An aspartate on an exposed loop marked out this site on the DUF7673 domain-containing protein from Chromobacterium. Beside it lay a helical tryptophan, and the site continued across a stretch bearing glutamines to a pair of arginines and another aspartate.

Target sequence: MDNHLTKIHQISRFCATAQDKGHPALARLMTHAQRDSGQSQVVASFLLSLYNGSRFKFDLTNFRRLDLEVFTDCLSVLEMDWSPLQEVHTYFKNGGEVFEKLAEDWRIKDYSKETTR

The starting binder was an antibody Fv: VH: QVQLQQSGPRLVRPSQTLSLTCAISGDSVSNTKAAWSWIRQSPSRGLEWLGRTYYNVRWMNDYAVSVKSRITVNPDTSRNQFTLQLNSVTPEDTALYYCARSHNEPEPGPYGYFDYWGQGTLVTVSS VL: QSALTQPASVSGSPGQSITISCTGTSSDVRQFNNVNWYQQHPDKAPKVLLYESTKRASGVSSRFSGSKSGNTASLTISGLQAEDQADYHCSSFLSIDNLVFGGGTKLTVL

Structure prediction before any mutation:
Amino acid sequence: MDNHLTKIHQISRFCATAQDKGHPALARLMTHAQRDSGQSQVVASFLLSLYNGSRFKFDLTNFRRLDLEVFTDCLSVLEMDWSPLQEVHTYFKNGGEVFEKLAEDWRIKDYSKETTR
Amino acid sequence: QVQLQQSGPRLVRPSQTLSLTCAISGDSVSNTKAAWSWIRQSPSRGLEWLGRTYYNVRWMNDYAVSVKSRITVNPDTSRNQFTLQLNSVTPEDTALYYCARSHNEPEPGPYGYFDYWGQGTLVTVSS
Amino acid sequence: QSALTQPASVSGSPGQSITISCTGTSSDVRQFNNVNWYQQHPDKAPKVLLYESTKRASGVSSRFSGSKSGNTASLTISGLQAEDQADYHCSSFLSIDNLVFGGGTKLTVL
């Protein structure tokens, strides 16, 4: 098979698989982020960084605090969001409000509101 | 110095709720640099961490997978104590129960080592 | 079936050095900040000796030292004394809600 066509087919298969795994993983992570656990705080910060990376930062070493299954869900969402069909918040009814409430509830630092003066 | 004093019943019937209390002196249950855990010990399973409560932005709970469906750990700021409730107990829950403070450095996250322990309470689950 | 394996017992004579191992089945022991050691005398609560694999807790004698290599952490007690006779437990932090203890090691001072 042509090397160029092989790469196109590999990317297409990757994106299809990533969508298939990532959508249910995103739903599980959002449910997790609504809880009162230390892992829920990490998951919330992760989701918010995908929602708006200029406003919400995520320390990658916080992945070390997650159970393997939760970490694997984060990886599945990252694969889906590499070449996304849609923004992560648009998978949820009123998703913008849902993610903004998540940031407010966890008091996640919002760098668009940081005052240097 | 920090001291942890346990209290609660030593005999619990199967299917009932095990309840223990840990009173804190020399520190506050609201100390954001600490977390407050329950740990049990038995000959067959050794030491087992069960769960904790701590304050970080809000009151937080982390529970071990093995007991997550049955456990509640609650702070009581007015009495400066925290409690364990373990529902639907069986004889497998017979153990020596400890409360402990975990040293929480750095922020965030209530993990670290257990620097202060209660005296232990042997709880027997039997008919 | 703990994720952390310790020998059931070790023994030594006064003045000798002994080593207690704690072996993980995954990369959890290989994380530098994750292995703690506790000493437990009969009828007493555990007392922390080491944290982050090698760091001594406050007030712990320099006779206690820790190391790690691959997926094995080790506690070494030098200048063994009669009061060192106790149970020794390792623990590792696999995730925020997944803290595990080894099965424990009974040290007998001969």
């Amino acid at each position: 098979m042509d090397n160029h066509l092989t790469k196109i087919h590999q990317i297409s298969r990757f994106c299809a698989t990533a969508q298939d795994k990532g959508h249910p993983a995103l739903a599980r992570l959002m449910t997790h982020a609504q809880r009162d656990s230390g892992q829920s705080q990490v998951v919330a910060s992760f989701l918010l960084s995908l929602y708006n990376g200029s406003r919400f930062k995520f320390d990658l070493t916080n992945f070390r605090r997650l159970d393997l299954e939760v970490f694997t869900d984060c990886l599945s969402v990252l694969e889906m969001d590499w070449s996304p069909l849609q923004e992560v918040h648009t998978y949820f009814k009123n998703g913008g409000e849902v993610f903004e409430k998540l940031a407010e509830d966890w008091r996640i630092k919002d760098y668009s509101k940081e005052t240097t003066r | 110095q920090v001291q942890l004093q346990q209290s609660g019943p030593r005999l619990v019937r199967p299917s009932q709720t095990l309840s223990l209390t840990c009173a804190i002196s020399g520190d506050s249950v609201s100390n954001t640099k600490a977390a407050w855990s329950w740990i049990r010990q038995s000959p067959s399973r050794g030491l087992e961490w069960l769960g904790r409560t701590y304050y970080n932005v809000r009151w937080m709970n982390d529970y071990a997978v093995s007991v997550k469906s049955r456990i509640t750990v609650n702070p009581d700021t007015s009495r400066n104590q925290f409690t364990l409730q373990l529902n639907s107990v069986t004889p497998e829950d017979t153990a020596l129960y400890y409360c402990a403070r975990s040293h929480n450095e750095p922020e965030p996250g209530p993990y670290g080592y257990f620097d202060y322990w209660g005296q232990g309470t042997l709880v027997t689950v039997s008919s | 079936q703990s994720a952390l394996t310790q020998p059931a017992s070790v023994s030594g004579s006064p003045g000798q050095s002994i080593t207690i191992s704690c072996t993980g089945t995954s990369s959890d022991v290989r994380q530098f900040n994750n292995v703690n050691w506790y000493q437990q005398h009969p009828d007493k609560a555990p007392k922390v000796l080491l944290y982050e694999s090698t760091k001594r807790a406050s007030g712990v004698s320099s006779r206690f030292s820790g190391s790690k290599s691959g997926n094995t952490a080790s506690l070494t007690i030098s200048g063994l004394q009669a009061e060192d006779q106790a149970d020794y437990h390792c623990s590792s932090f696999l995730s925020i809600d997944n803290l595990v203890f080894g099965g424990g090691t009974k040290l007998t001072v001969l």

All structures and outcomes here came from computational prediction, and none was measured at the bench. Numbering runs sequentially along each chain, without an antibody numbering scheme. Binder residues carry the label VH or VL, and unlabelled residues belong to the target.

In the starting model, VH R58 in CDR-H2 formed a salt bridge with the loop aspartate, D36, hydrogen-bonded to the R35 backbone and lay against W106. VH M60 rested on D36, S37 and W106, while VH N61 paired its backbone with that of D36. VL S95, VL I96 and VL D97 in CDR-L3 covered the region from G38 and Q39 across to R65, L66 and D67.

## Variant 1: CDR-H2 and CDR-H3

Together, VH Y54D, VH R58P, VH P108R and VH Y111P were predicted to diminish binding greatly relative to the start. No reliable pose emerged. Proline could not have kept the salt bridge from VH R58 to D36, and moving prolines may have reshaped both loops, but no mutation could be blamed individually.

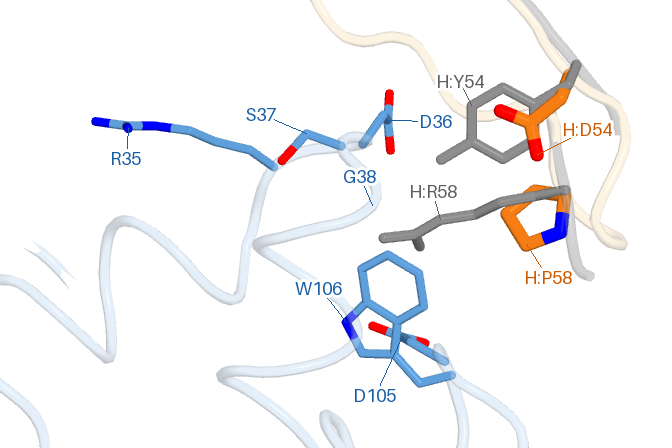
VH R58P and VH Y54D laid onto the earlier pose near D36, G38 and W106, with old side chains gray, new ones orange and target residues blue. Each close-up shows one of several predicted models, with close polar atoms joined by dashes; the text counts only contacts that most of the models share.

## Variant 2: Tyrosine at VH 108

VH P108Y left predicted binding essentially unchanged. This CDR-H3 proline had no consistent contact with the target. The tyrosine hydrogen-bonded to R65 through its backbone, so the aromatic ring apparently added little, and the mutation was not kept.

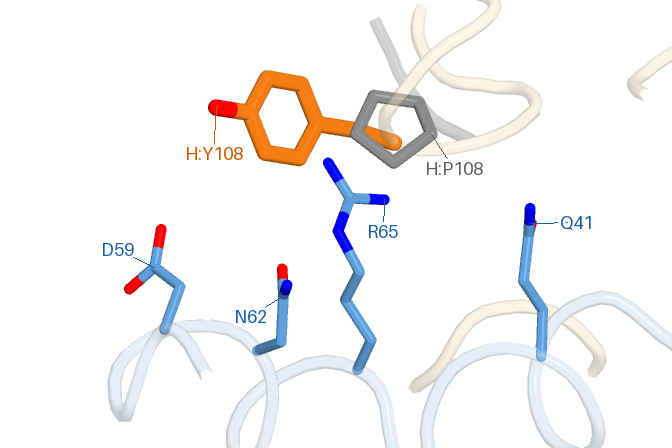
VH P108Y with target residues Q41, D59, N62 and R65.

## Variant 3: CDR-H2 and CDR-L3

The variant carrying VH Y54H, VH R58Y, VL S95Q and VL D97I was predicted to bind far worse. Its placement was uncertain, leaving only the old contacts to reason from. Tyrosine lacked the charge that VH R58 had offered D36, and isoleucine could not reproduce a side-chain hydrogen bond from VL D97 to Q39.

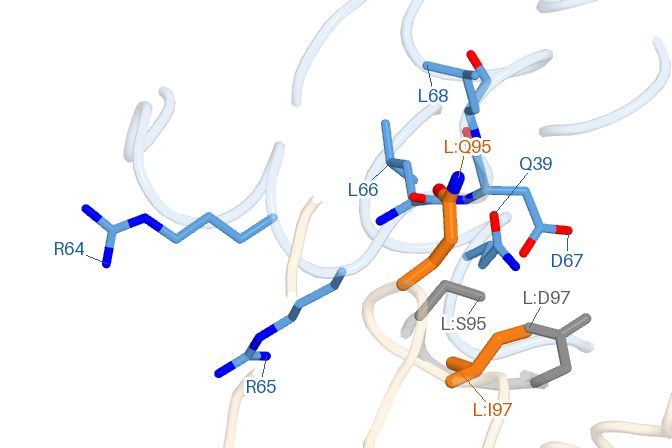
VL S95Q and VL D97I superimposed on the earlier pose near Q39, L66 and D67.

## Variant 4: Glutamate at VH 108

With VH P108E, predicted binding stayed about the same. Like tyrosine, glutamate made a backbone hydrogen bond to R65 that proline had lacked. No salt bridge appeared, suggesting that the acid was poorly placed to pair with the arginine.

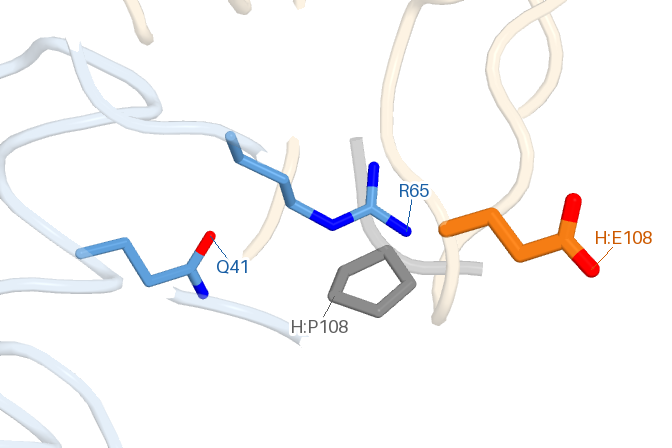
VH P108E with target residues Q41 and R65.

## Variant 5: Methionine at VH 57

Predicted binding was reduced by VH V57M in CDR-H2. Valine had nestled against R107, whereas methionine met it through a backbone hydrogen bond. VL R30 gained a hydrogen bond to the L66 backbone, but VH R58 lost its salt bridge with D36 and VL S95 its packing against L66. The longer side chain may have shifted the whole Fv.

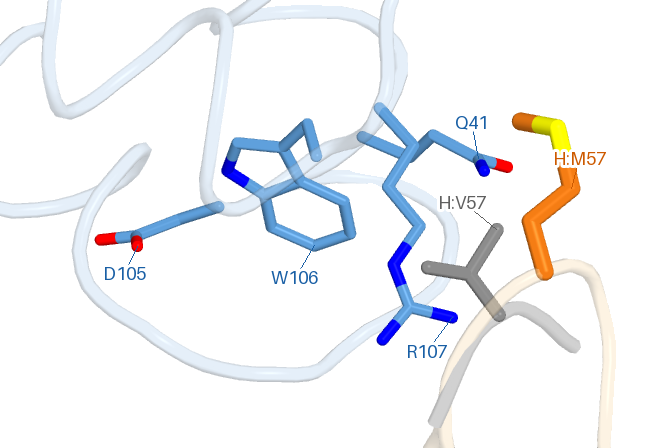
VH V57M beside target residues W106 and R107.

## Variant 6: Changes across three loops

Combining VH Y54R, VH R58H, VH Y111I and VL L94I sharply reduced predicted binding. The complex could not be modelled with confidence. Of the replaced residues, only VH R58 had made substantial contacts, and a shorter, mostly neutral histidine was probably a poor partner for D36, although the other mutations may also have mattered.

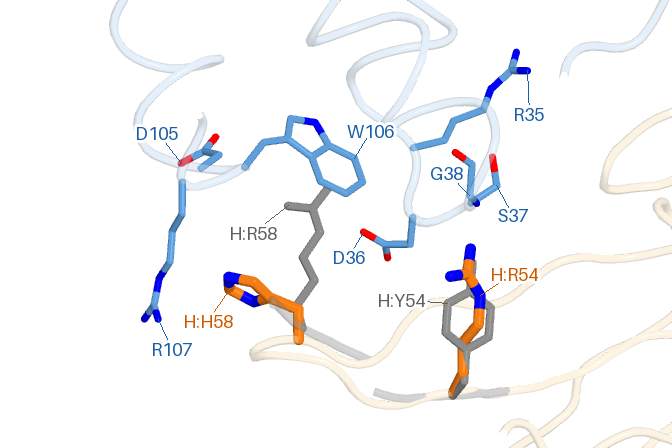
VH R58H and VH Y54R overlaid on the earlier pose near D36, G38 and W106.

## Variant 7: Lysines in both chains

VH Y54N, VH R58K, VL L94W and VL S95K were jointly predicted to diminish binding severely, and gave no dependable pose. Lysine preserved the positive charge at VH 58. In CDR-L3, however, the small VL S95 had fitted against L66 and hydrogen-bonded to D67, so a lysine there with a tryptophan next door may have crowded the site.

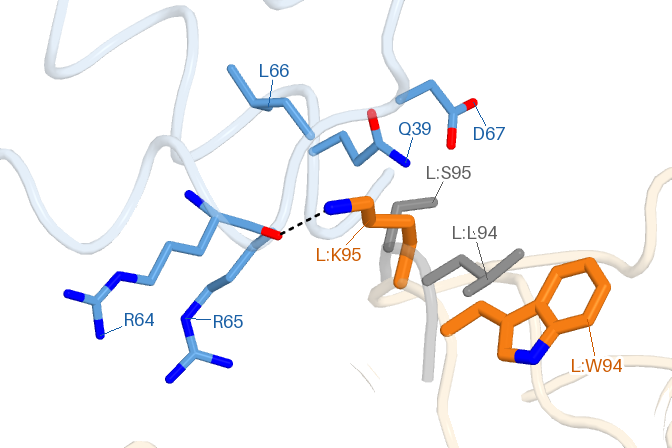
VL S95K and VL L94W with target residues R64, R65, L66 and D67.

## Variant 8: Redistributing charge

A design with VH R58N, VH N61D, VL L94V and VL S95R was predicted to bind much worse. Its contacts could not be trusted, but the mutations had removed the positive partner of D36 and put an acid at VH 61, whose backbone had bonded to that same aspartate. Repulsion was one possible cause, and bulk at VL 95 another.

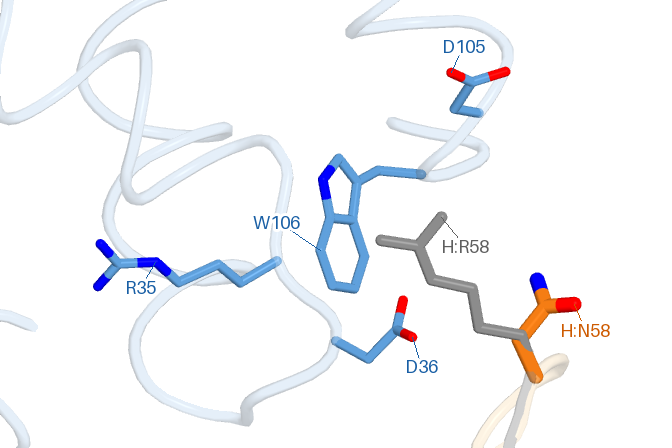
VH R58N placed on the earlier pose beside R35, D36 and W106.

## Variant 9: Glutamate at VL 98

VL N98E alone greatly reduced predicted binding. The CDR-L3 asparagine had only grazed D67, yet the variant had no convincing pose. VL D97 already sat near D67, so another acid may have concentrated too much negative charge there.

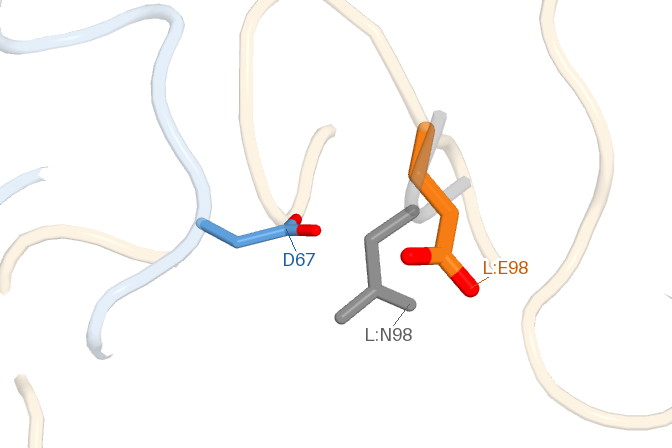
VL N98E laid onto the earlier pose next to D67.

## Variant 10: Alanine at VL 95

The mutation VL S95A was predicted to diminish binding. Alanine still touched D67 but lost serine's hydrogen bond to it, along with the packing against L66. Because the side chains differ only by a hydroxyl, that group appeared to contribute to the interface.

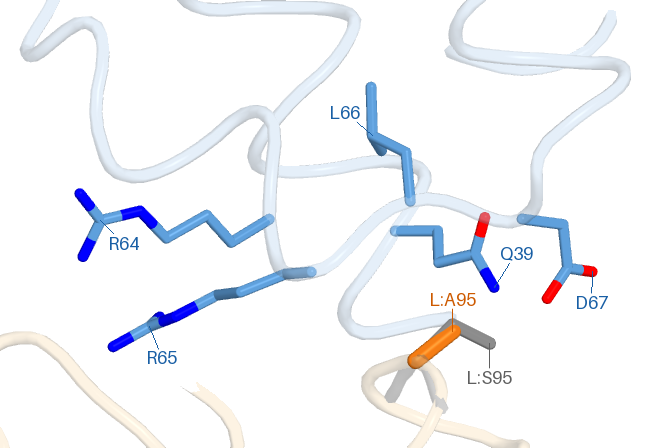
VL S95A with target residues Q39, L66 and D67.

## Variant 11: Histidine at VL 95

With VL S95H, the Fv was predicted to bind far worse, and its position became uncertain. Histidine can form hydrogen bonds, but its ring probably did not fit the space serine had occupied against L66 and D67. Adding bulk here cost more than removing the hydroxyl.

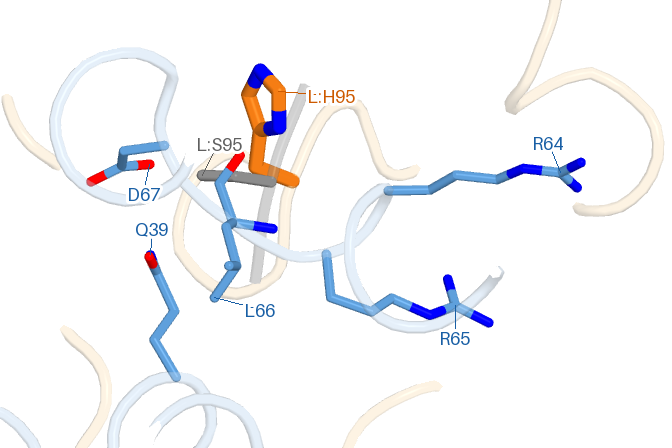
VL S95H beside target residues R65, L66 and D67.

## Variant 12: Larger VH side chains

Predicted binding was greatly reduced by VH N56Q, VH V57R, VH M60Y and VH G109Q together. Without a settled pose, the cause remained open. Arginine brought a positive charge to where VH V57 had touched R107, and tyrosine may have been too broad to replace VH M60 against D36, S37 and W106.

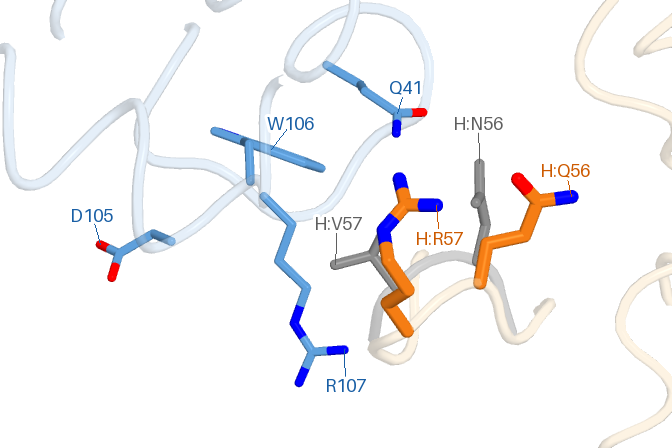
VH V57R and VH N56Q superimposed on the earlier pose near Q41, W106 and R107.

## Variant 13: Amides and a lysine

The set VH R58Q, VH N61K, VL I96N and VL D97N was predicted to diminish binding markedly, and yielded no credible complex. It removed the charge at VH 58 that had paired with D36, as well as the hydrophobic VL I96 side chain that had lain across G38, Q39 and R65. Either loss could have contributed. The starting Fv remained the best design so far.

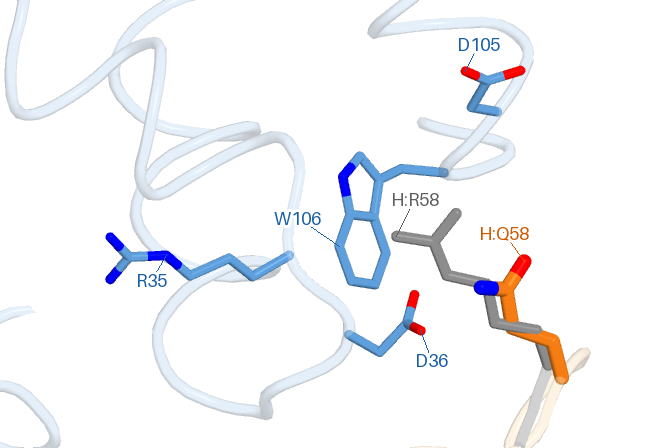
VH R58Q overlaid on the earlier pose beside R35, D36 and W106.

## Variant 14: Leucine at VH 60

VH M60L was predicted to boost binding and was carried forward. Methionine had contacted D36, S37 and W106, and leucine stayed against D36 and W106. No new contact explained the gain, though a less flexible hydrophobic side chain may have sat more steadily on the tryptophan.

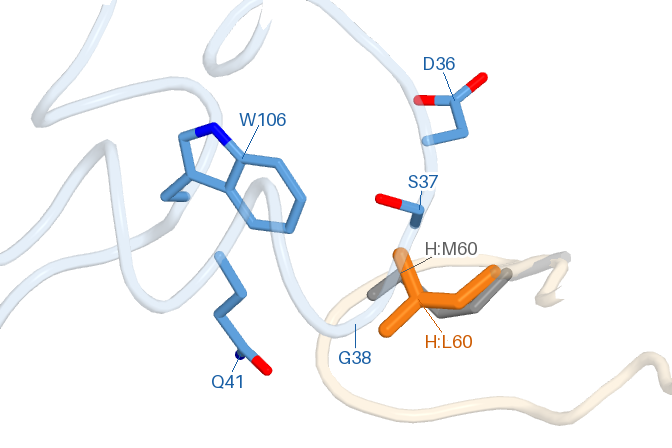
VH M60L with target residues D36, S37 and W106.

## Variant 15: Histidine at VL 95 in a new background

Adding VL S95H to the best design so far strongly reduced predicted binding. Serine's hydrogen bond to D67 and packing against L66 gave way to a glancing contact with R64, and VL I96 lost its backbone pairing with R65. This supported the inference that a large residue pushed CDR-L3 away from the target. Serine was retained.

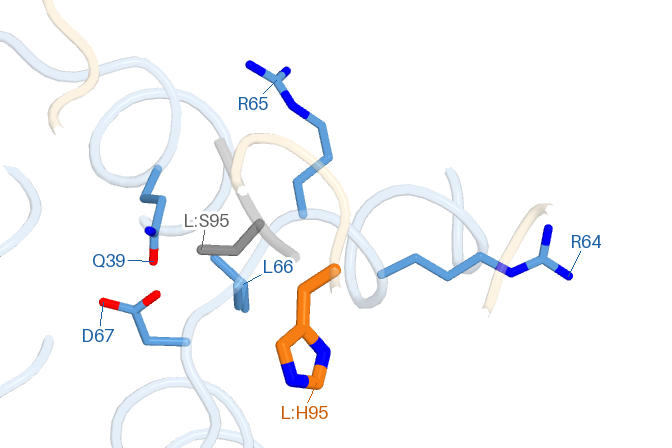
VL S95H with target residues R64, R65, L66 and D67.

## Variant 16: Glutamate at VH 111

Predicted binding was improved by VH Y111E, which joined VH M60L in the best design so far. The CDR-H3 tyrosine had merely brushed R65, whereas glutamate formed a salt bridge with it. VL D97 also regained its packing against Q39. The contrast with VH P108E suggested that an acid helped when positioned to pair with the arginine's charged tip.

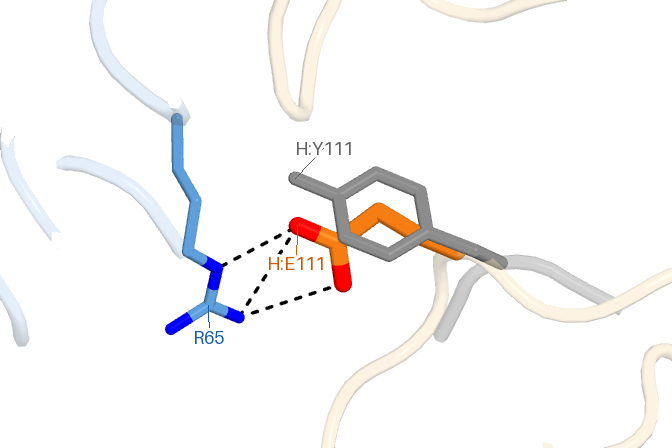
VH Y111E beside target residue R65.

## Variant 17: CDR-H2 and VL 97

With VH N56Q, VH R58K, VH W59K and VL D97S, the Fv was predicted to bind better than the best design so far, and all were kept. VH K58 preserved the D36 salt bridge and W106 contact and packed against D36, but gave up the hydrogen bond to R35. VH Q56 lost the hydrogen bond to Q41, while VH K59, like the tryptophan before it, only skimmed D36.

VL S97 no longer packed against Q39 but still hydrogen-bonded to it, without holding a negative charge near D67. Relief of repulsion would fit the VL N98E result, although no variant isolated that effect.

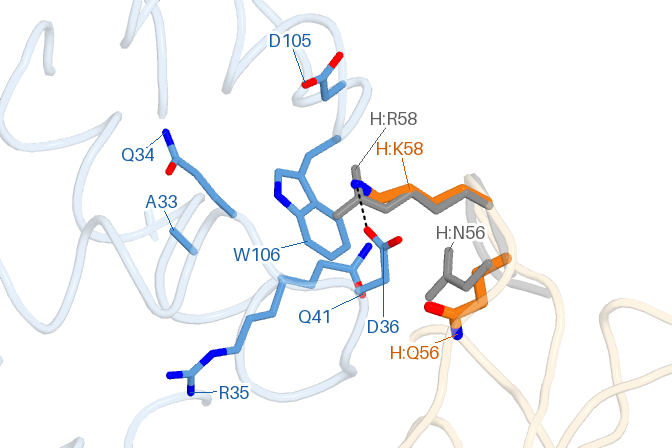
VH R58K and VH N56Q with target residues R35, D36, Q41 and W106.

## The resulting design

Variant 17 was the best overall and was predicted to bind far better than the start, with a confidently modelled interface. It carried VH N56Q, VH R58K, VH W59K, VH M60L, VH Y111E and VL D97S.

Final sequence: VH: QVQLQQSGPRLVRPSQTLSLTCAISGDSVSNTKAAWSWIRQSPSRGLEWLGRTYYQVKKLNDYAVSVKSRITVNPDTSRNQFTLQLNSVTPEDTALYYCARSHNEPEPGPEGYFDYWGQGTLVTVSS VL: QSALTQPASVSGSPGQSITISCTGTSSDVRQFNNVNWYQQHPDKAPKVLLYESTKRASGVSSRFSGSKSGNTASLTISGLQAEDQADYHCSSFLSISNLVFGGGTKLTVL

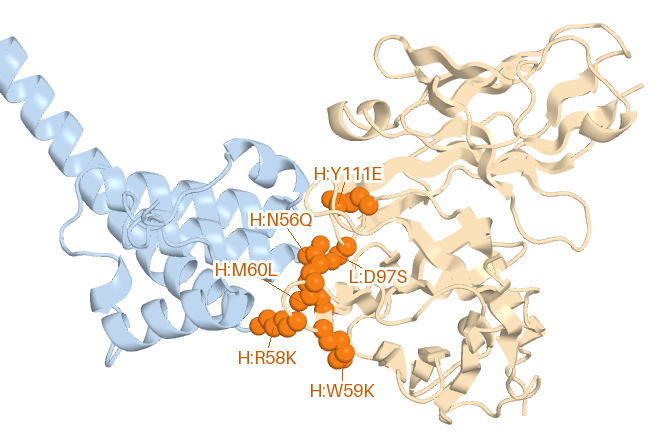
The whole final complex, with the target pale blue, the binder pale orange and side chains that differ from the start as orange spheres.

Around D36 and W106, the predictions favored a positive side chain at VH 58 and leucine at VH 60, with the compact VH V57 against W106 and R107. Across the site, they favored glutamate at VH 111 for R65 and a small hydroxyl-bearing residue at VL 95 for D67. The best design also held the hydrophobic VL I96 over G38, Q39 and R65, and a neutral hydrogen-bonding residue at VL 97 for Q39. Hydrogen bonds to the target's backbone completed the interface, from VH N61 to D36, VH Y54 and VH D62 to G38, and VL I96 to R65.

The predictions disfavored bulk at VL 95, an added acid at VL 98 near D67 and methionine at VH 57, while the substitutions at VH 108 made little difference. Every variant that gave up the charge at VH 58 was predicted to bind far worse, so keeping it looked prudent, although each of those variants carried other mutations too.